Client: The target is the basic form of pathogenesis-related protein 1-like, from rosids, possibly just one domain of it: MGYSSKTFLFLCLVGLTLAHVSLAESSDVQDFLDAHNAARAEVGVGPISWNKTLEAYAQNYANQRRDCVLEHSNGPYSENICSGWSGFTALEAVKMFVDEKQFYDYKSNKCVKDECRHYTQVIWKDTTSLGCAKVRCHSGGIFVTCNYSPPGNNDGERPY

The starting binder is this nanobody: QVQLVESGGGPVEAGGSLRLSCAASGRTLSGYALAWFRQAPGKEREFLSVLRWSSGSTSIADSVKGRFTMSRDPAKITVYLQMNGLKPEDTAVYYCAAIRVMALQSGRLPGGEYDWGQGTQVTVSS

A model of the two together, with the target as the first chain:
């Protein structure tokens, strides 16, 4: 509650100071899409498509978060945010979201024992568009944000 | 908050090995990373290693790479720091820490605060 404090992210960079930025946009885009769509296929919902407007929104917000502070942008899209250390990948980020499946109880449509709403957004049937970005933070960590439209996780509604 | 209890410290001769343990409780760790730090007398706390709980993925600081490794036991909700080739300069209090690495979808608490254990002393004699 009202706990104002310094955010400290782990500085665990083991790697080259000269990061080669290959065509990361296309590689990361496909990885984000494939991981989302694998989880969606598992529950029988249709695939999500990449959206350049959501990508630009995600990139702009991620650029503001090079402090790696895990706060939502408070914009018009649903949003999943996570962080990792040097080498954190799009696939690892989506896996963190999807692993919450273990906490989602389909019959009651509730999270049990822990949060599950990153997962339910990944598989939200009526969400059709995805845009994500990842940036390297000043600390050397990696900040990831994914944005979704139409927004999922609406109160009283089921993801599928 | 995550509660953390370190163990496995103690005296050890130079060149020896120790395995530190950190048992976690108080909540599930699905959105957390666990880390090891150490603090030698008169020095600032030094980051050593971090593990993402959900995947078991780790990273380790250059200063100890090749000598220290981090791992977990999901059944015991415990992380380990295996320390090999110990040197007198590794003498320190070793701390386990937990930090949230996913933004909450509900509730209003931002991430970014560490939960710390009490520490375990490692003393490396020549």
């Amino acid at each position: 509650m009202g706990y104002s404090s310094k955010t400290f992210l782990f500085l665990c960079l083991v790697g080259l100071t000269l990061a080669h930025v290959s065509l990361a946009e296309s590689s990361d885009v496909q990885d984000f899409l494939d991981a989302h769509n694998a989880a969606r296929a598992e529950v029988g919902v249709g695939p999500i498509s990449w959206n350049k407007t959501l990508e630009a929104y995600a990139q702009n917000y991620a650029n503001q978060r090079r402090d790696c502070v895990l706060e939502h942008s408070n914009g018009p899209y649903s949003e999943n945010i996570c962080s990792g250390w040097s080498g954190f990948t799009a696939l690892e980020a989506v896996k963190m979201f999807v692993d919450e499946k273990q906490f989602y109880d389909y019959k009651s449509n509730k999270c049990v024992k822990d949060e599950c709403r990153h997962y339910t957004q990944v598989i939200w049937k009526d969400t059709t568009s995805l845009g994500c970005a990842k940036v390297r933070c000043h600390s050397g960590g990696i900040f990831v944000t994914c944005n979704y439209s139409p927004p999922g996780n609406n109160d009283g509604e089921r993801p599928y | 908050q995550v509660q953390l209890v370190e163990s496995g410290g103690g005296p050890v001769e130079a060149g020896g090995s120790l395995r530190l343990s950190c048992a976690a409780s108080g909540r599930t760790l699905s959105g957390y990373a666990l880390a090891w730090f150490r603090q030698a007398p008169g020095k600032e706390r030094e980051f050593l290693s971090v593990l993402r709980w959900s995947s078991g993925s780790t990273s380790i600081a250059d200063s100890v790479k090749g000598r220290f490794t981090m791992s977990r036991d999901p059944a015991k909700i415990t992380v380990y720091l295996q320390m090999n080739g110990l040197k007198p300069e590794d003498t320190a209090v070793y701390y386990c820490a937990a930090i949230r690495v996913m933004a909450l979808q509900s509730g209003r608490l931002p991430g970014g605060e560490y939960d710390w254990g009490q520490g375990t002393q490692v003393t490396v004699s020549s």

Where do they meet?

Consultant: The binder's CDR3 pairs backbone to backbone with a target strand at Ile81 and Ser83. CDR2 lies against the target's Trp85, Phe88 and Glu92, and CDR1 against its Phe103 and Asp114. Numbering is sequential along each chain, with no antibody scheme. The structures and every effect on binding are computed rather than measured, reflecting a model's assessment of the interface.

Client: The first round tries S57A in the binder. Will the target be bound less tightly?

Consultant: No, about equally tightly in the prediction, so the starting design remains the baseline. The binder's Ser57, in CDR2, only grazes the target's Trp85 and Glu92, and alanine still grazes Trp85. The hydroxyl seems to contribute little in this design.

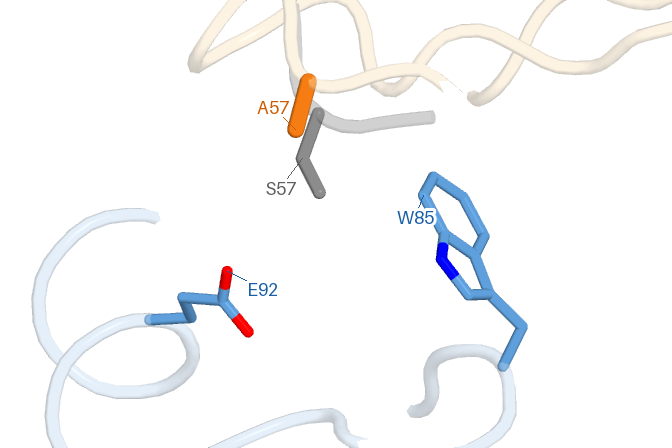
S57A, with the old side chain in gray, the new one in orange, and the target's Trp85 and Glu92 in blue. The close-ups each come from a single predicted structure, whose polar contacts are dashed; the discussion ignores those that don't recur across predictions.

Client: How would S30L change the interaction?

Consultant: It is predicted to strengthen it, and it joins the baseline. Serine at this CDR1 position rests against the target's Phe103, while leucine also reaches Asp99 and Glu100. The pose shifts, and the binder's Arg52 leaves the target's Met96. The larger nonpolar side chain probably covers more of this helix, where even acidic residues offer carbon atoms to pack against.

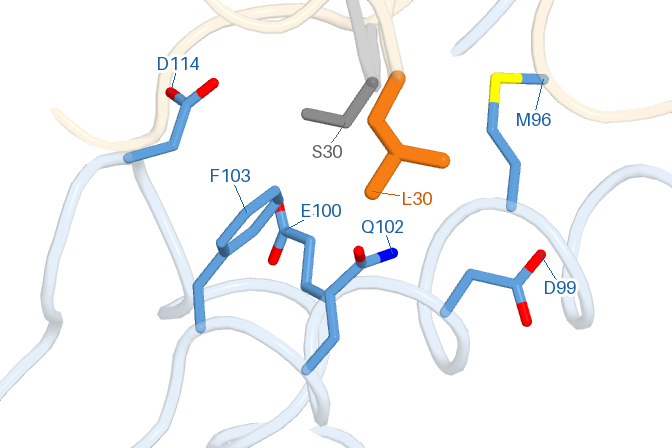
S30L beside the target's Asp99, Glu100 and Phe103.

Client: Does the L51F variant still hold onto the target as well as before?

Consultant: No, it is expected to hold on less well, so Leu51 stays in CDR2. Either side chain only brushes the target's Trp85, but the neighbors change. The binder's Arg52 regains the target's Met96 and loses its salt bridge to Glu92, while the binder's Ser57 gains packing and a hydrogen bond with Trp85. The bulky ring may act indirectly, by nudging the loop.

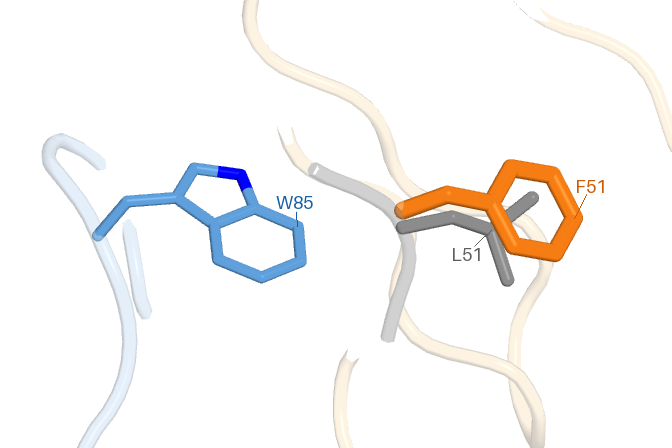
L51F near the target's Trp85.

Client: Pick the word for binding with L30G: stronger or weaker?

Consultant: Weaker, as modelled, so the binder keeps Leu30. Glycine gives up the packing on the target's Asp99, Glu100 and Phe103, and merely skims Asp114. The binder's Arg27 also loses a salt bridge to that aspartate, although its Arg52 recovers the target's Met96. Together with S30L, this suggests that the position benefits from nonpolar bulk.

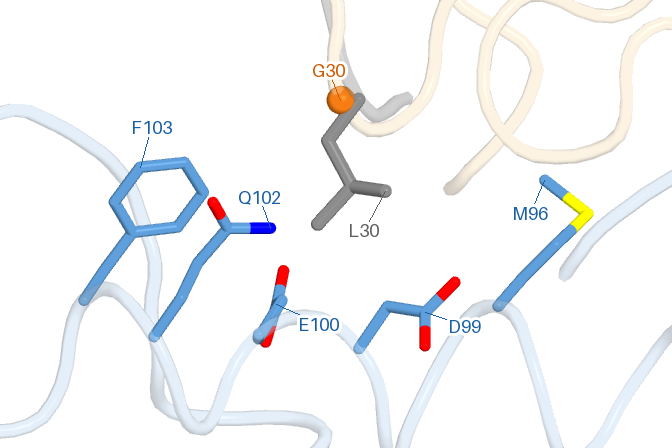
L30G with the target's Asp99, Glu100 and Phe103.

Client: Is R52K harmful or helpful to the complex?

Consultant: Very harmful, by the prediction, and the baseline stands. In CDR2, Arg52 lies against the target's Trp85 and Phe88 and forms a salt bridge with Glu92. With lysine, the binder cannot be placed reliably, so positive charge alone seems insufficient. Lysine's compact charged tip may suit those aromatic rings less well than arginine's flat end.

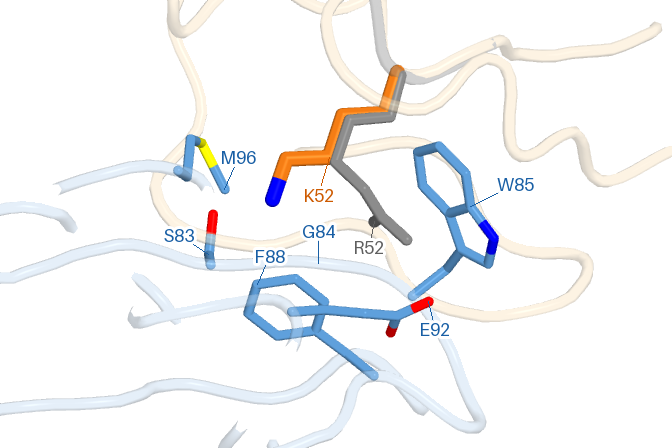
R52K laid onto the earlier design's pose, near the target's Trp85, Phe88 and Glu92.

Client: Is the M102Q variant a poorer binder than the baseline?

Consultant: Yes, it is predicted to be far poorer, and it is dropped. The binder's Met102, in CDR3, nestles among the target's Cys82, Met96, Phe97, Glu100 and His118. Glutamine yields no dependable arrangement of the complex. It is similar in length, but its polar amide is probably costly to bury in this largely nonpolar pocket.

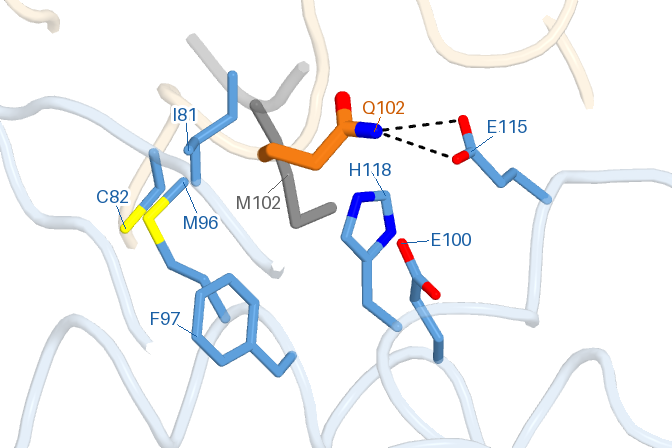
M102Q among the target's Cys82, Met96, Phe97 and His118.

Client: Will the target be bound less tightly after V101P?

Consultant: Yes, much less tightly in the model, so valine stays. The binder's Val101 touches the target's Met96 and makes a backbone hydrogen bond with Ser83. The proline variant has no trustworthy pose. Proline lacks a backbone NH and restricts the chain's shape, either of which could spoil CDR3's pairing with the strand.

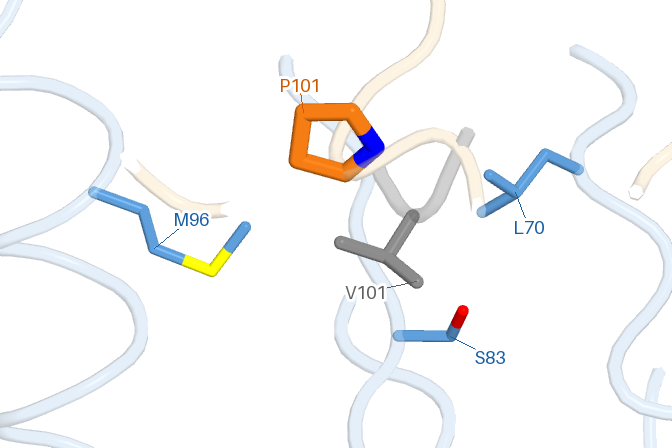
V101P near the target's Leu70, Ser83 and Met96.

Client: How would A103Q change the interaction?

Consultant: It is predicted to weaken it greatly, and it is not kept. The binder's Ala103, also in CDR3, fits against the target's Leu70 and Ile81, while its backbone hydrogen bonds to Ile81 and His118. With glutamine, the binder's placement becomes uncertain. I infer that there is too little room for a long polar side chain.

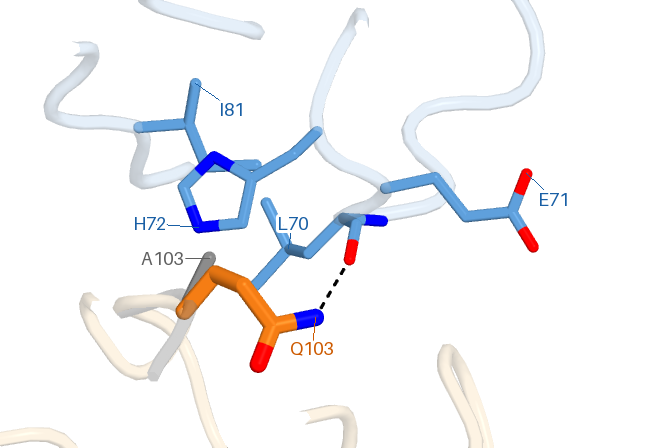
A103Q beside the target's Leu70, His72 and Ile81.

Client: Does the M102T variant hold on as well as the baseline?

Consultant: No, its computed hold is far weaker, so the binder retains Met102. Where methionine fills the target's pocket around Phe97, threonine gives no convincing complex. It is short, branched and polar. Taken with glutamine, it suggests that the pocket prefers a long nonpolar occupant.

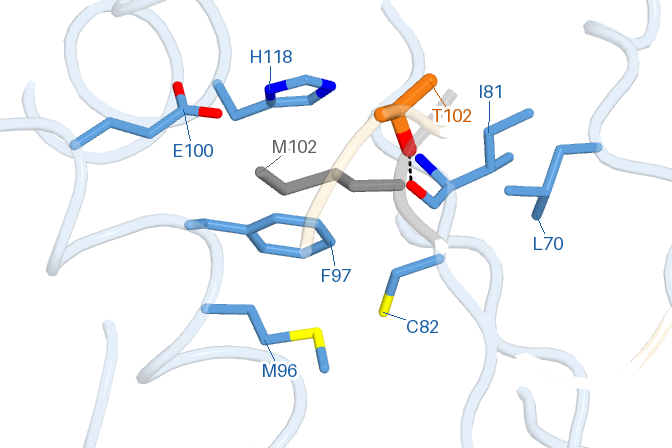
M102T among the target's Cys82, Met96, Phe97 and His118.

Client: Stronger or weaker with R52M?

Consultant: Much stronger, as predicted, and this becomes the baseline. Methionine gives up the salt bridge to the target's Glu92, keeps Trp85 and Phe88, and adds Gly84. The binder's Ser54 now meets the target's Met96, and its Ser57 hydrogen bonds to Glu92. Given lysine's result, packing seems to matter more than charge here: a flexible, uncharged chain can settle against the rings while serine tends to the glutamate.

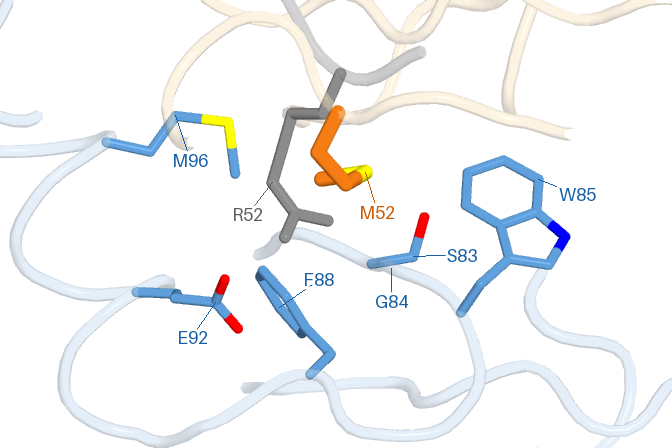
R52M with the target's Gly84, Trp85, Phe88 and Glu92.

Client: Is the mutation L109Q harmful or helpful?

Consultant: Helpful, in the prediction, and it is carried forward. Leucine at this CDR3 position hardly reaches the target's Leu70 and Glu71, whereas glutamine packs against Glu71. A polar amide plausibly makes a better neighbor for that charged residue, though no hydrogen bond appears.

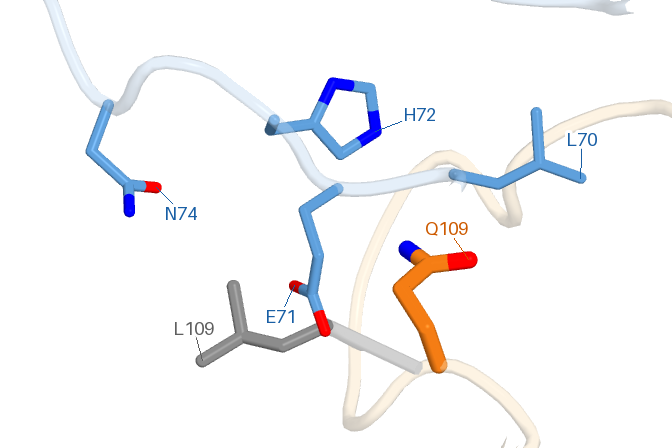
L109Q near the target's Leu70, Glu71 and His72.

Client: Is the V101L variant a poorer binder than this baseline?

Consultant: Yes, it is modelled as poorer, so the binder keeps Val101. Leucine preserves the backbone bond to the target's Ser83 and the contact with Met96, but trades packing on Trp85 for packing on Ser83. The binder's Ala103 gains the target's His72, yet its Ser54 loses Met96, and its Ser55 loses packing and a hydrogen bond with the target's Glu92. The longer side chain may unsettle CDR2.

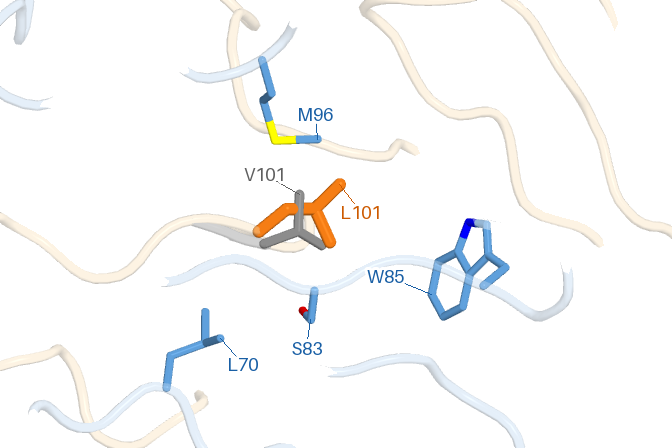
V101L beside the target's Ser83, Trp85 and Met96.

Client: Will the target be bound less tightly after Y114V?

Consultant: No, predicted binding is about equal, and the baseline is unchanged. Neither tyrosine nor valine at this CDR3 position makes consistent contact with the target, which probably explains the indifference.

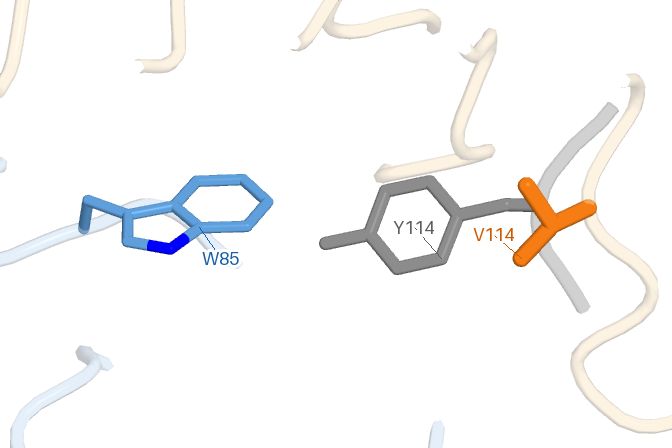
Y114V shown with the target's Trp85.

Client: How would T28N change the interaction?

Consultant: It likely wouldn't, going by the prediction, so Thr28 stays in CDR1. Both residues lean on the target's Phe103 and hydrogen bond to Asp114, so either small polar side chain seems to serve. The binder's Gln105 picks up the target's Glu115, without evident benefit.

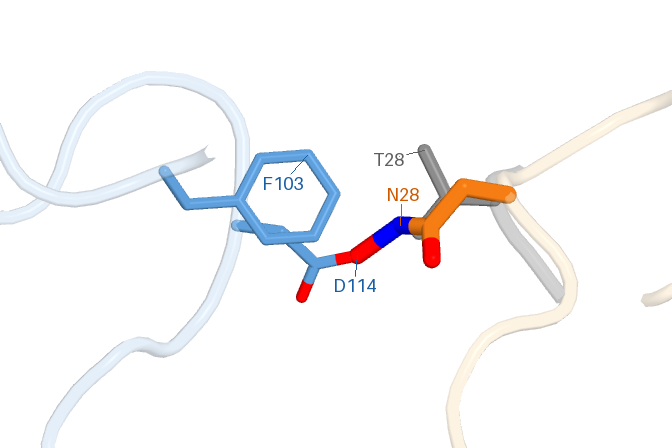
T28N beside the target's Phe103 and Asp114.

Client: Does the R27P variant still hold on as well?

Consultant: Yes, about as well in the model, and the baseline keeps Arg27. Proline forfeits this CDR1 residue's salt bridge to the target's Asp114. The binder's Thr28 gains packing on that aspartate, while its Val101 loses the target's Trp85. The salt bridge appears dispensable, perhaps because water competes for those charges.

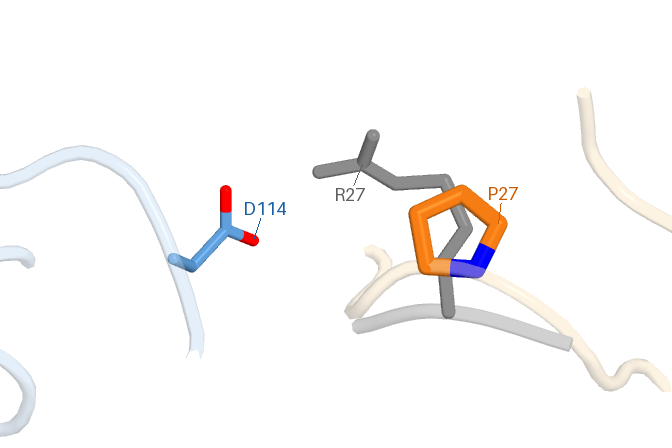
R27P near the target's Asp114.

Client: Which design comes out best?

Consultant: The one carrying S30L, R52M and L109Q. It is predicted to bind far better than the start, with a confidently modelled interface: QVQLVESGGGPVEAGGSLRLSCAASGRTLLGYALAWFRQAPGKEREFLSVLMWSSGSTSIADSVKGRFTMSRDPAKITVYLQMNGLKPEDTAVYYCAAIRVMALQSGRQPGGEYDWGQGTQVTVSS

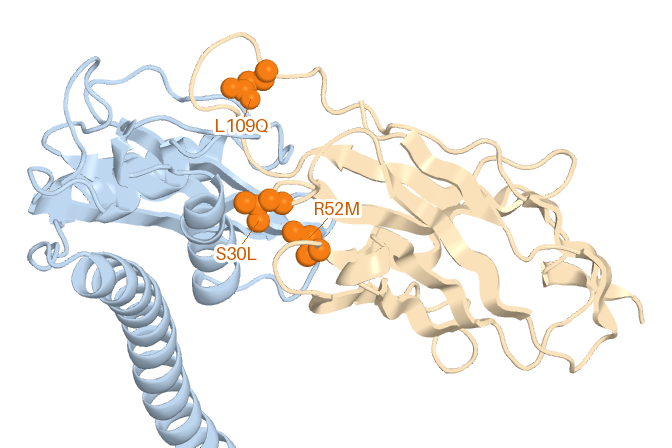
The final complex, with the target in pale blue, the binder in pale orange, and side chains changed from the start as orange spheres.

Client: What does this target want from a binder?

Consultant: The predictions favor a CDR3 paired with the target's strand, with compact Val101, long nonpolar Met102 in the pocket, and small Ala103. They also favor nonpolar packing from the binder's Met52 on the target's Trp85 and Phe88, and from its Leu30 on the helix around Phe103. Polar binder residues suit the target's acidic spots: CDR2 serines at Glu92, Gln109 at Glu71, and threonine or asparagine at position 28 for Asp114.

They argue against proline or leucine at binder position 101, polar replacements at 102, glutamine at 103, lysine at 52, phenylalanine at 51 and glycine at 30. Overall, they favor close fit and intact backbone pairing over preserving salt bridges.